# A nanobody interface on the helices of a DUF86 domain-containing protein

The starting design is a nanobody of 118 residues that lies across a helical face of its target, a DUF86 domain-containing protein, touching it with all three CDR loops and part of the framework. All structures and binding effects described here are predicted by computation, and none is measured.

Target sequence: MSRSLRLYLKDILTSETKIKRYTQGMRVEDFVSDEKTHYAVVRNLQIIGEAVKNVPMEIRNQYPEAEWRKIAGLRDILAHTYFSLEDEIL

Starting design: QVQLVESGGGMVQPGGSLRLSCAASGFTFDHHDMSWVRRAPGKGPEWVSTINSFRGPTNYADSVKGRFTISRDNAKNTLYLQMNSLKPEDTALYYCAADDFRRKRHHWGQGTQVTVSS

Co-folded model of the target and the binder:
Amino acid sequence: MSRSLRLYLKDILTSETKIKRYTQGMRVEDFVSDEKTHYAVVRNLQIIGEAVKNVPMEIRNQYPEAEWRKIAGLRDILAHTYFSLEDEIL
Amino acid sequence: QVQLVESGGGMVQPGGSLRLSCAASGFTFDHHDMSWVRRAPGKGPEWVSTINSFRGPTNYADSVKGRFTISRDNAKNTLYLQMNSLKPEDTALYYCAADDFRRKRHHWGQGTQVTVSS
Repeated sequence: MSRSLRLYLKDILTSETKIKRYTQGMRVEDFVSDEKTHYAVVRNLQIIGEAVKNVPMEIRNQYPEAEWRKIAGLRDILAHTYFSLEDEIL
Repeated sequence: QVQLVESGGGMVQPGGSLRLSCAASGFTFDHHDMSWVRRAPGKGPEWVSTINSFRGPTNYADSVKGRFTISRDNAKNTLYLQMNSLKPEDTALYYCAADDFRRKRHHWGQGTQVTVSS
């Protein structure tokens, strides 16, 4: 595994850990309305998204499915919270 | 300017299939999680499926699992929904949505109508 690839994977794991720590003990609607916490969560999701794009698909497929599920699940929770805050689809 | 344009809707008999497309422009498509949301007559919006920006695990509403498949082609800036084994209860206006985490909302298309009836 190359050094740059190892750094990208570390960024993903570190940012996931930070998000978990920042939101610990908070309901989703609580940290979404807390401007500072929400910004920190969004920033770390951006770091994950950029790092993942630099990981080859064959390496992504070797990364434990449980970890991908955690990352995807967090993004899904935020998206569903935003859906509930939106007035209408119109 | 963000634009999402759905297509591929139409009338189909129960048990039939349709493939919906959503053409995206005005933003960096491969940076956004994409979703399908539908609105049946007389009902509120119902989330159908989501595919992440890194093309990771996909998620589906229980009502469509095993029948619908979400996919994306980042080179074409296009989101797809393959709908098989269609039922009358799948009749709805189907919307494409792109996440905007910074603004705590989504960008929406105009929708494409799917009607399943004999």

Numbering is sequential along each chain and follows no antibody scheme. In the binder's CDR1, Asp33 forms a salt bridge with target Arg75. CDR2 sets Phe54 against target Val52, Trp68, Ile71 and Ala72, while CDR3 and the nearby framework cover target Tyr82, Phe83 and Glu86. Each design is compared with its parent, the best design up to that point.

## The CDR2 and CDR3 footprint

The first design changes asparagine 59 to aspartate, phenylalanine 101 to leucine and histidine 106 to tyrosine. In the parent, Asn59 hydrogen-bonds to target Asp76, Phe101 lies against target Val42, Leu45, Arg75 and Tyr82, and His106 touches target Ala79, Tyr82 and Phe83 while hydrogen-bonding to Glu86. The combination is computed to be unfavorable, and no reliable pose emerges. Repulsion between the new aspartate and target Asp76 is plausible, but the three effects cannot be separated.

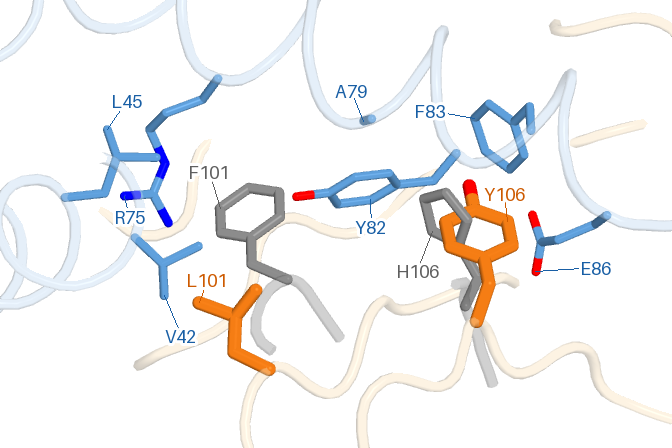
Histidine 106 to tyrosine and phenylalanine 101 to leucine on the parent's pose, with old side chains gray, new ones orange and target residues, including Val42, Tyr82 and Glu86, blue. Each close-up shows one of several predicted models, with close polar atoms joined by dashes; the text counts only contacts that most of the models share.

Proline 57 to tyrosine alters a CDR2 residue that touches only target Ala72. This mutation is expected to help, and the design becomes the parent. Tyr57 keeps that contact, extends over target Glu65, Trp68 and Arg69, and hydrogen-bonds to Glu65. Elsewhere, binder Arg55 gains a salt bridge to the same glutamate, binder Ser53 a backbone hydrogen bond to target Lys53, and binder Ser35 a contact with target Phe83. The large ring with its polar tip probably covers surface that proline cannot reach.

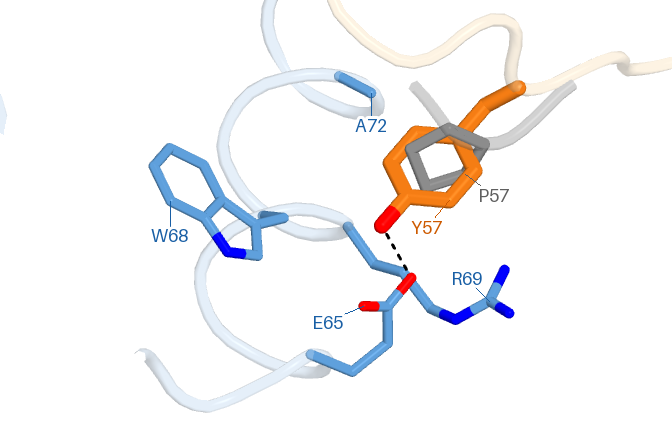
Proline 57 to tyrosine, beside target Glu65, Trp68, Arg69 and Ala72.

The next design changes arginine 55 to glycine. Besides pairing with target Glu65, this arginine rests on target Trp68 and lies near the like charge of Arg60. The result is expected to be a much weaker binder and cannot be placed with confidence. Losing the salt bridge and packing, and loosening the loop, likely outweigh any relief from repulsion.

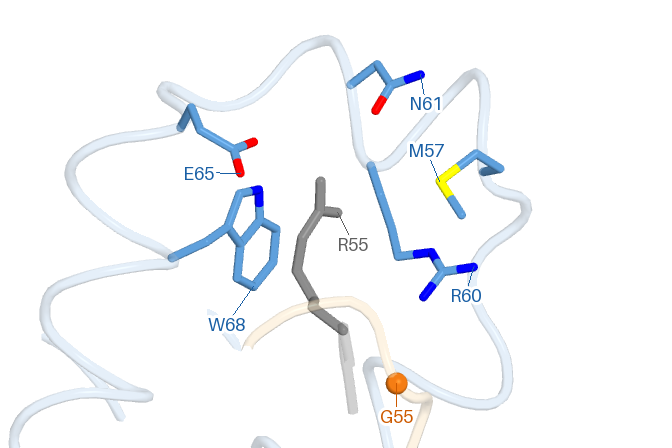
Arginine 55 to glycine on the parent's pose, with target Arg60, Glu65 and Trp68.

## Around target Arg75 and Asp76

In CDR3, phenylalanine 101 to lysine replaces a ring that sits against target Val42, Arg75 and Tyr82. The mutation is computed to be strongly unfavorable, leaving the binding mode uncertain. A likely cause is the positive charge brought into a largely nonpolar contact next to the target's arginine.

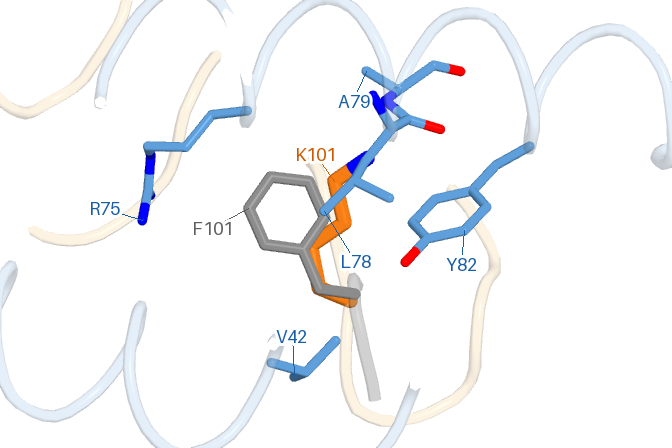
Phenylalanine 101 to lysine on the parent's pose, among target Val42, Arg75 and Tyr82.

Aspartate 33 to glycine concerns the CDR1 partner of target Arg75, which also lies near the negative charge of target Asp76. It is expected to hurt considerably. No dependable complex is predicted, but the result suggests that the salt bridge is worth more than the neighboring repulsion costs.

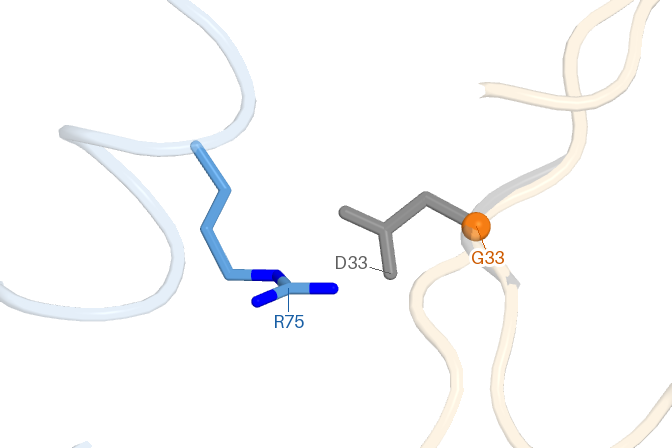
Aspartate 33 to glycine on the parent's pose, facing target Arg75.

Asparagine 59 to tyrosine changes a CDR2 residue that, in this parent, only grazes target Asp76. A much weaker binder is expected, with no well-defined pose. So slight a contact does not explain the loss, although the ring may be too bulky for the space.

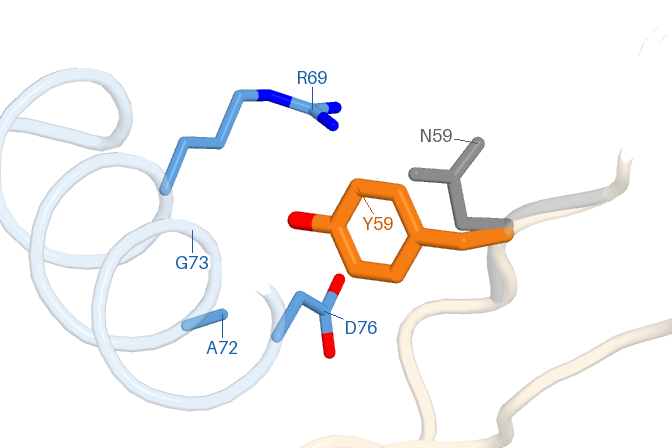
Asparagine 59 to tyrosine on the parent's pose, near target Arg69, Ala72, Gly73 and Asp76.

## The end of CDR3, together with CDR2

One design combines arginine 55 to glycine, phenylalanine 101 to leucine and lysine 104 to proline. Binder Arg55 and Phe101 make the contacts described above. Lys104 lies along target Val32, His38 and Tyr82, hydrogen-bonds to the Val32 backbone and forms a salt bridge with target Glu35. Together the mutations are computed to be highly unfavorable, and the new contacts cannot be assigned. Since the glycine is damaging alone, little can be inferred about the other two.

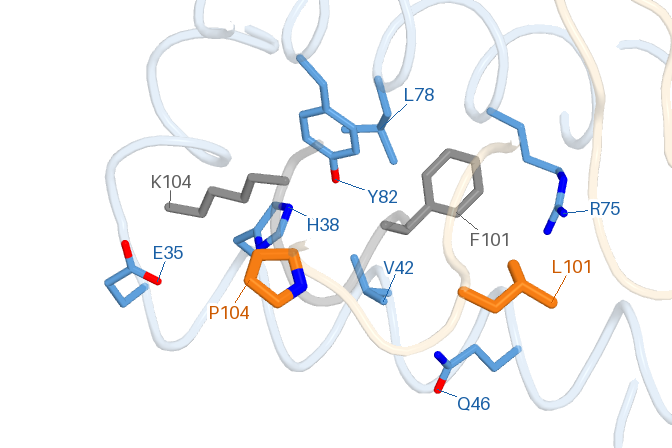
Phenylalanine 101 to leucine and lysine 104 to proline on the parent's pose, with target Glu35, His38, Val42 and Tyr82.

Arginine 105 to valine shortens a CDR3 side chain that leans on target Glu86. This is expected to hurt greatly, and the binder finds no convincing position. Although the arginine forms no salt bridge, its charge may complement the glutamate, or the branched valine may distort the loop.

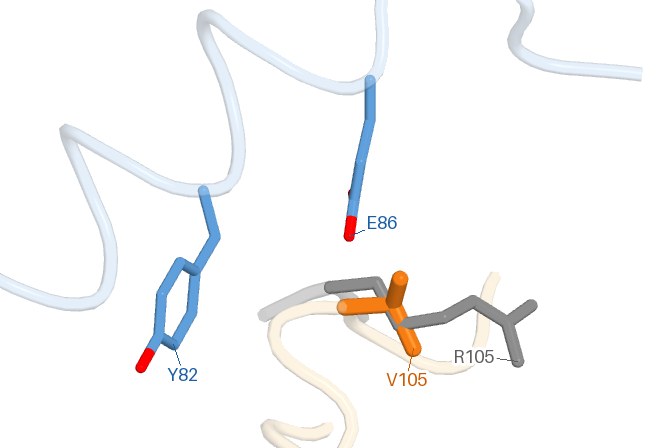
Arginine 105 to valine, next to target Tyr82 and Glu86.

Phenylalanine 54 to leucine, tyrosine 57 to isoleucine and arginine 105 to phenylalanine come next as a group. The parent's two rings cover the patch around target Trp68 and Ala72, and its arginine meets target Glu86. The design is expected to be a far weaker binder, and its geometry is unresolved. Isoleucine cannot hydrogen-bond to target Glu65 as tyrosine does, but altered packing and the lost charge could matter as much.

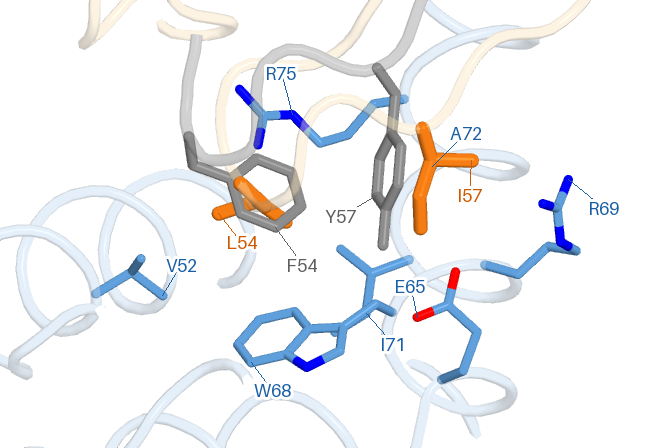
Phenylalanine 54 to leucine and tyrosine 57 to isoleucine, with target Val52, Glu65, Trp68 and Ala72.

Another design changes asparagine 59 to lysine, arginine 105 to methionine and histidine 106 to leucine. Asn59 brushes target Asp76, Arg105 touches target Glu86, and His106 hydrogen-bonds to that glutamate while resting on target Ala79, Tyr82 and Phe83. The set is computed to be unfavorable and gives no trustworthy pose. One possible cost is that two nonpolar side chains now flank the target's carboxylate.

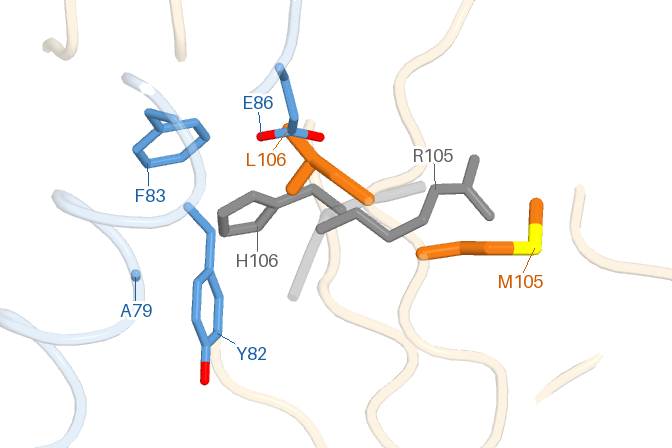
Histidine 106 to leucine and arginine 105 to methionine on the parent's pose, with target Ala79, Tyr82, Phe83 and Glu86.

## The nonpolar patches at target Trp68 and Val42

Phenylalanine 54 to valine shrinks the residue that contacts target Val52, Trp68, Ile71, Ala72 and Arg75. The mutation is computed to be favorable and is carried forward with Tyr57. Val54 touches only target Trp68 and Ile71, but binder Asn52 gains packing against target Ala72, and binder Phe101 against target Leu45 and Leu78. The local contacts do not explain the improvement, which may come from a small shift in how the nanobody sits.

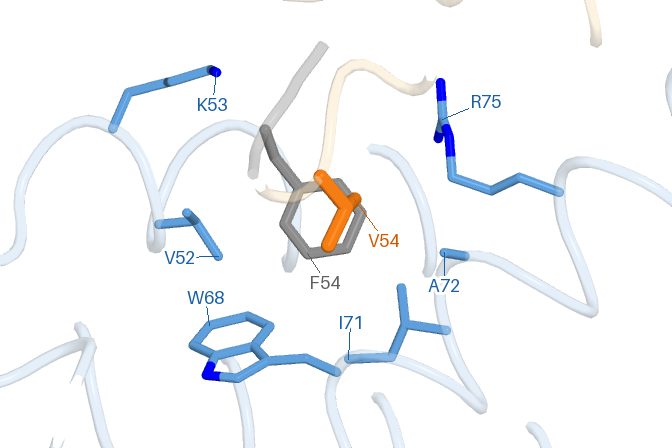
Phenylalanine 54 to valine, among target Val52, Trp68, Ile71 and Ala72.

The following design changes asparagine 52 to glutamine, valine 54 to phenylalanine and phenylalanine 101 to methionine. In the parent, Asn52 touches target Ala72 and hydrogen-bonds to Asp76, and Val54 meets target Trp68 and Ile71. Phe101 contacts target Val42, Leu45, Arg75, Leu78 and Tyr82, with a backbone hydrogen bond to the last. This design is expected to be a much stronger binder and becomes the parent.

Gln52 keeps the asparagine's contacts, adds a hydrogen bond to the backbone of target Ala72 and lies against Arg75. The restored Phe54 regains its earlier partners and also reaches target Ile48, whereas Met101 retains only the packing with target Val42, Arg75 and Tyr82. Binder Ser53 gains a hydrogen bond to target Arg75, binder Asp33 no longer lies close to target Asp76, and binder His31 loses contact with target Lys53. The longer glutamine may seat CDR2 in a way that suits the ring, but no single mutation can take the credit.

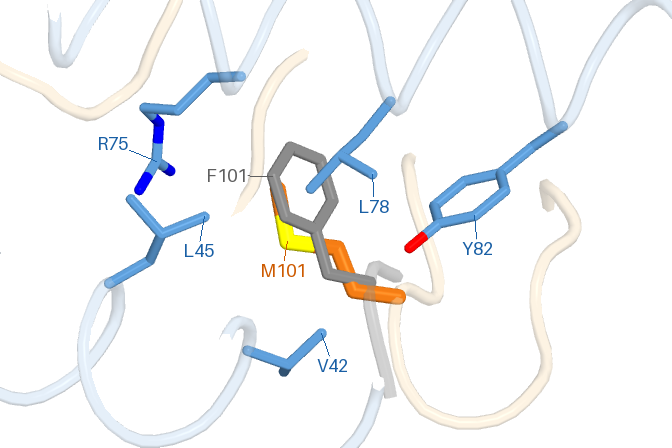
Phenylalanine 101 to methionine, with target Val42, Leu45, Arg75, Leu78 and Tyr82.

## Polar and aromatic contacts of the loops

Lysine 104 to proline, now made alone, replaces the residue that bonds to target Val32 and Glu35 and lies on His38 and Tyr82. It is expected to hurt severely, and no credible complex results. Proline offers neither the reach nor the charge of lysine, and its ring may also strain CDR3.

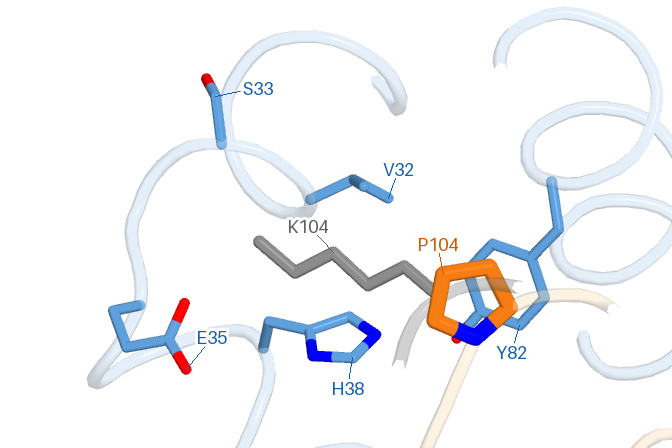
Lysine 104 to proline on the parent's pose, near target Val32, Glu35, His38 and Tyr82.

Serine 53 to lysine, tyrosine 57 to phenylalanine and arginine 102 to lysine are made together. Ser53 hydrogen-bonds to target Arg75 and Tyr57 to target Glu65, while Arg102 only skims target Tyr39 and Gln46. The combination is computed to be very unfavorable, with an uncertain pose. A lysine beside the target's arginine and the missing tyrosine hydroxyl are both plausible causes.

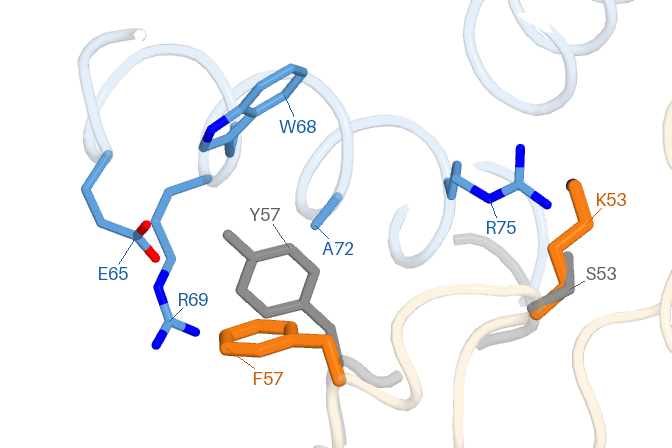
Tyrosine 57 to phenylalanine and serine 53 to lysine on the parent's pose, with target Glu65, Trp68 and Arg75.

A further design changes arginine 55 to glycine, methionine 101 to phenylalanine and arginine 102 to serine. Here Arg55 pairs with target Glu65 and rests on target Val52 and Trp68, Met101 occupies the patch at target Val42, and Arg102 scarcely reaches the target. The expectation is a much weaker binder. Gly55 makes only glancing contact with target Arg60, as does Ser102 with target Val42 and Gln46, and binder Phe54 loses target Ile48 and Ala72. Phe101 recovers target Leu45 and the backbone hydrogen bond to Tyr82. A loosened CDR2 would fit the earlier result for glycine alone, though the other mutations may contribute.

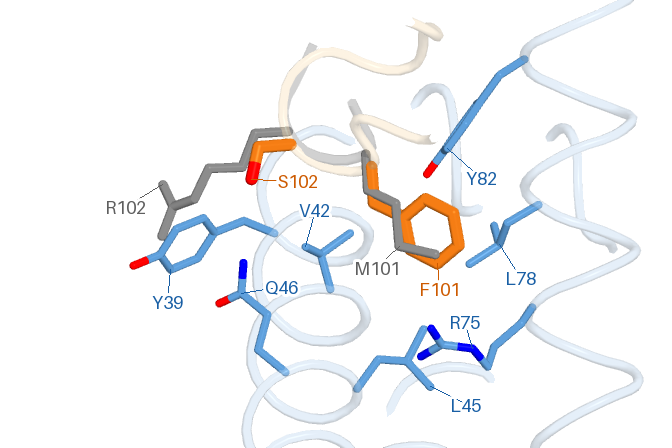
Methionine 101 to phenylalanine and arginine 102 to serine, with target Tyr39, Val42, Leu45, Gln46 and Tyr82.

Tyrosine 57 to phenylalanine is next joined by lysine 104 to threonine and arginine 105 to lysine. Each original residue meets a target glutamate: Glu65, Glu35 and Glu86, respectively. These mutations are expected to hurt substantially, and the binder cannot be positioned reliably. The loss may reflect removal of a hydrogen bond at one end of the interface and a salt bridge at the other.

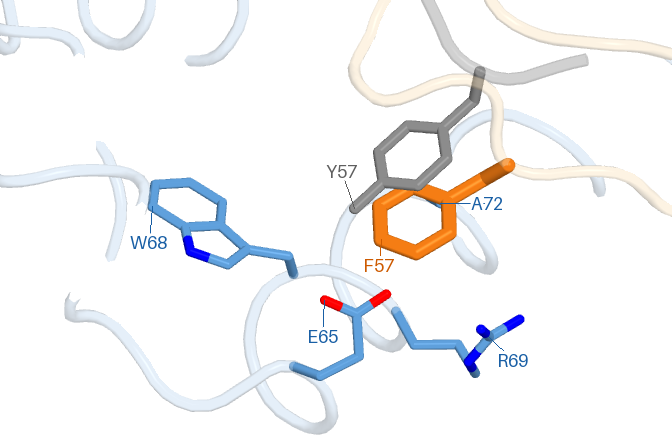
Tyrosine 57 to phenylalanine, beside target Glu65, Trp68, Arg69 and Ala72.

Serine 53 to arginine replaces the small hydrogen-bonding partner of target Arg75. The change is computed to be strongly unfavorable and yields no clear binding mode. Crowding and repulsion between the two arginines are likely, consistent with the design that carries lysine here.

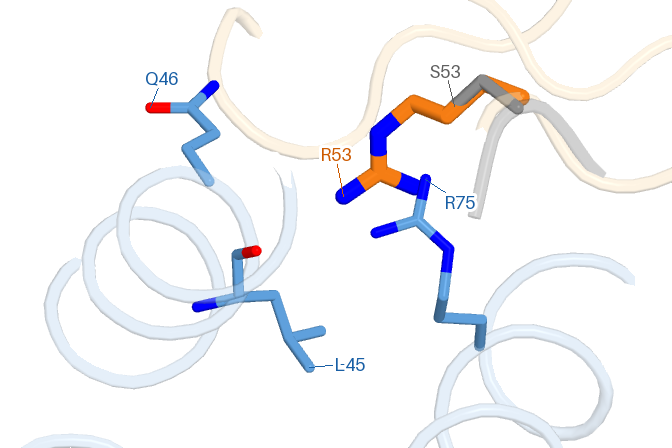
Serine 53 to arginine on the parent's pose, near target Leu45, Gln46 and Arg75.

Phenylalanine 54 to leucine exchanges the ring that spans target Ile48, Val52, Trp68, Ile71, Ala72 and Arg75. This design is expected to be a far weaker binder, and its contacts remain undetermined. Size alone cannot account for that, because the smaller valine is favorable in an earlier parent. Side-chain shape, or the accompanying binder residues at 52 and 101, may decide what fits.

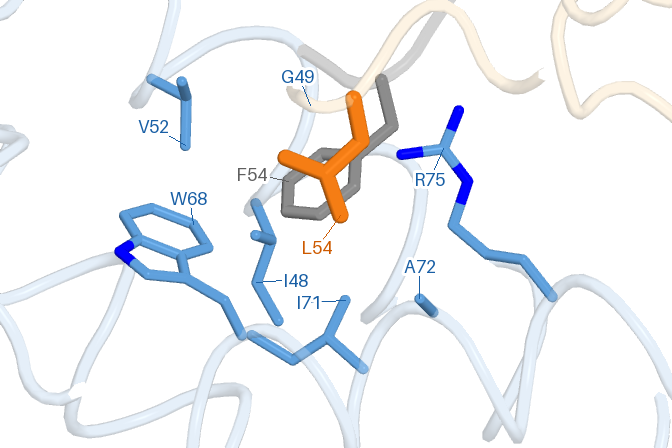
Phenylalanine 54 to leucine, among target Ile48, Val52, Trp68 and Ile71.

## The interface as a whole

The best design overall differs from the start by asparagine 52 to glutamine, proline 57 to tyrosine and phenylalanine 101 to methionine. It is expected to be a much stronger binder than the starting design, and its interface is predicted with confidence.

Final design: QVQLVESGGGMVQPGGSLRLSCAASGFTFDHHDMSWVRRAPGKGPEWVSTIQSFRGYTNYADSVKGRFTISRDNAKNTLYLQMNSLKPEDTALYYCAADDMRRKRHHWGQGTQVTVSS

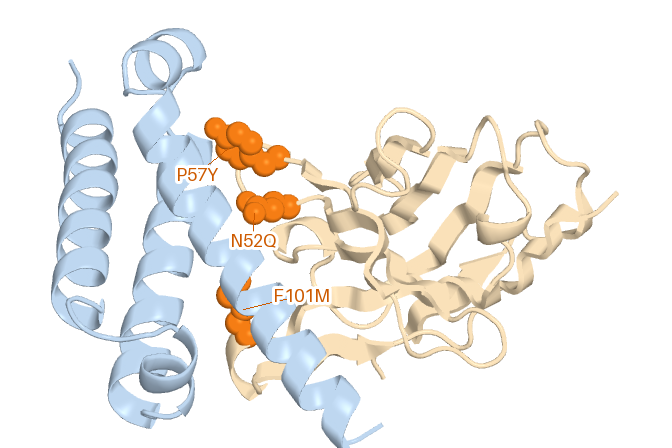
The whole final complex, with the target pale blue, the binder pale orange and side chains that differ from the start as orange spheres.

The predictions favor a binder that surrounds target Arg75 with an acidic residue at 33 and a small polar one at 53. They also favor glutamine at 52, phenylalanine at 54 and methionine at 101 as a set, with the latter two covering the target's nonpolar patches. Target Glu65 and Trp68 are best served by binder Arg55 and Tyr57, each combining packing with a polar bond. In CDR3, the preference is for Lys104 toward target Glu35 and Arg105 beside target Glu86. Binder His106 and Trp108 cover target Phe83 and Glu86, although neither is tested alone.

The same predictions argue against glycine at binder positions 33 or 55, positive charge at 53 or 101, tyrosine at 59, proline at 104 and valine at 105. At binder position 54, nonpolar character is not enough: leucine is disfavored, and the best shape appears to depend on the rest of the interface.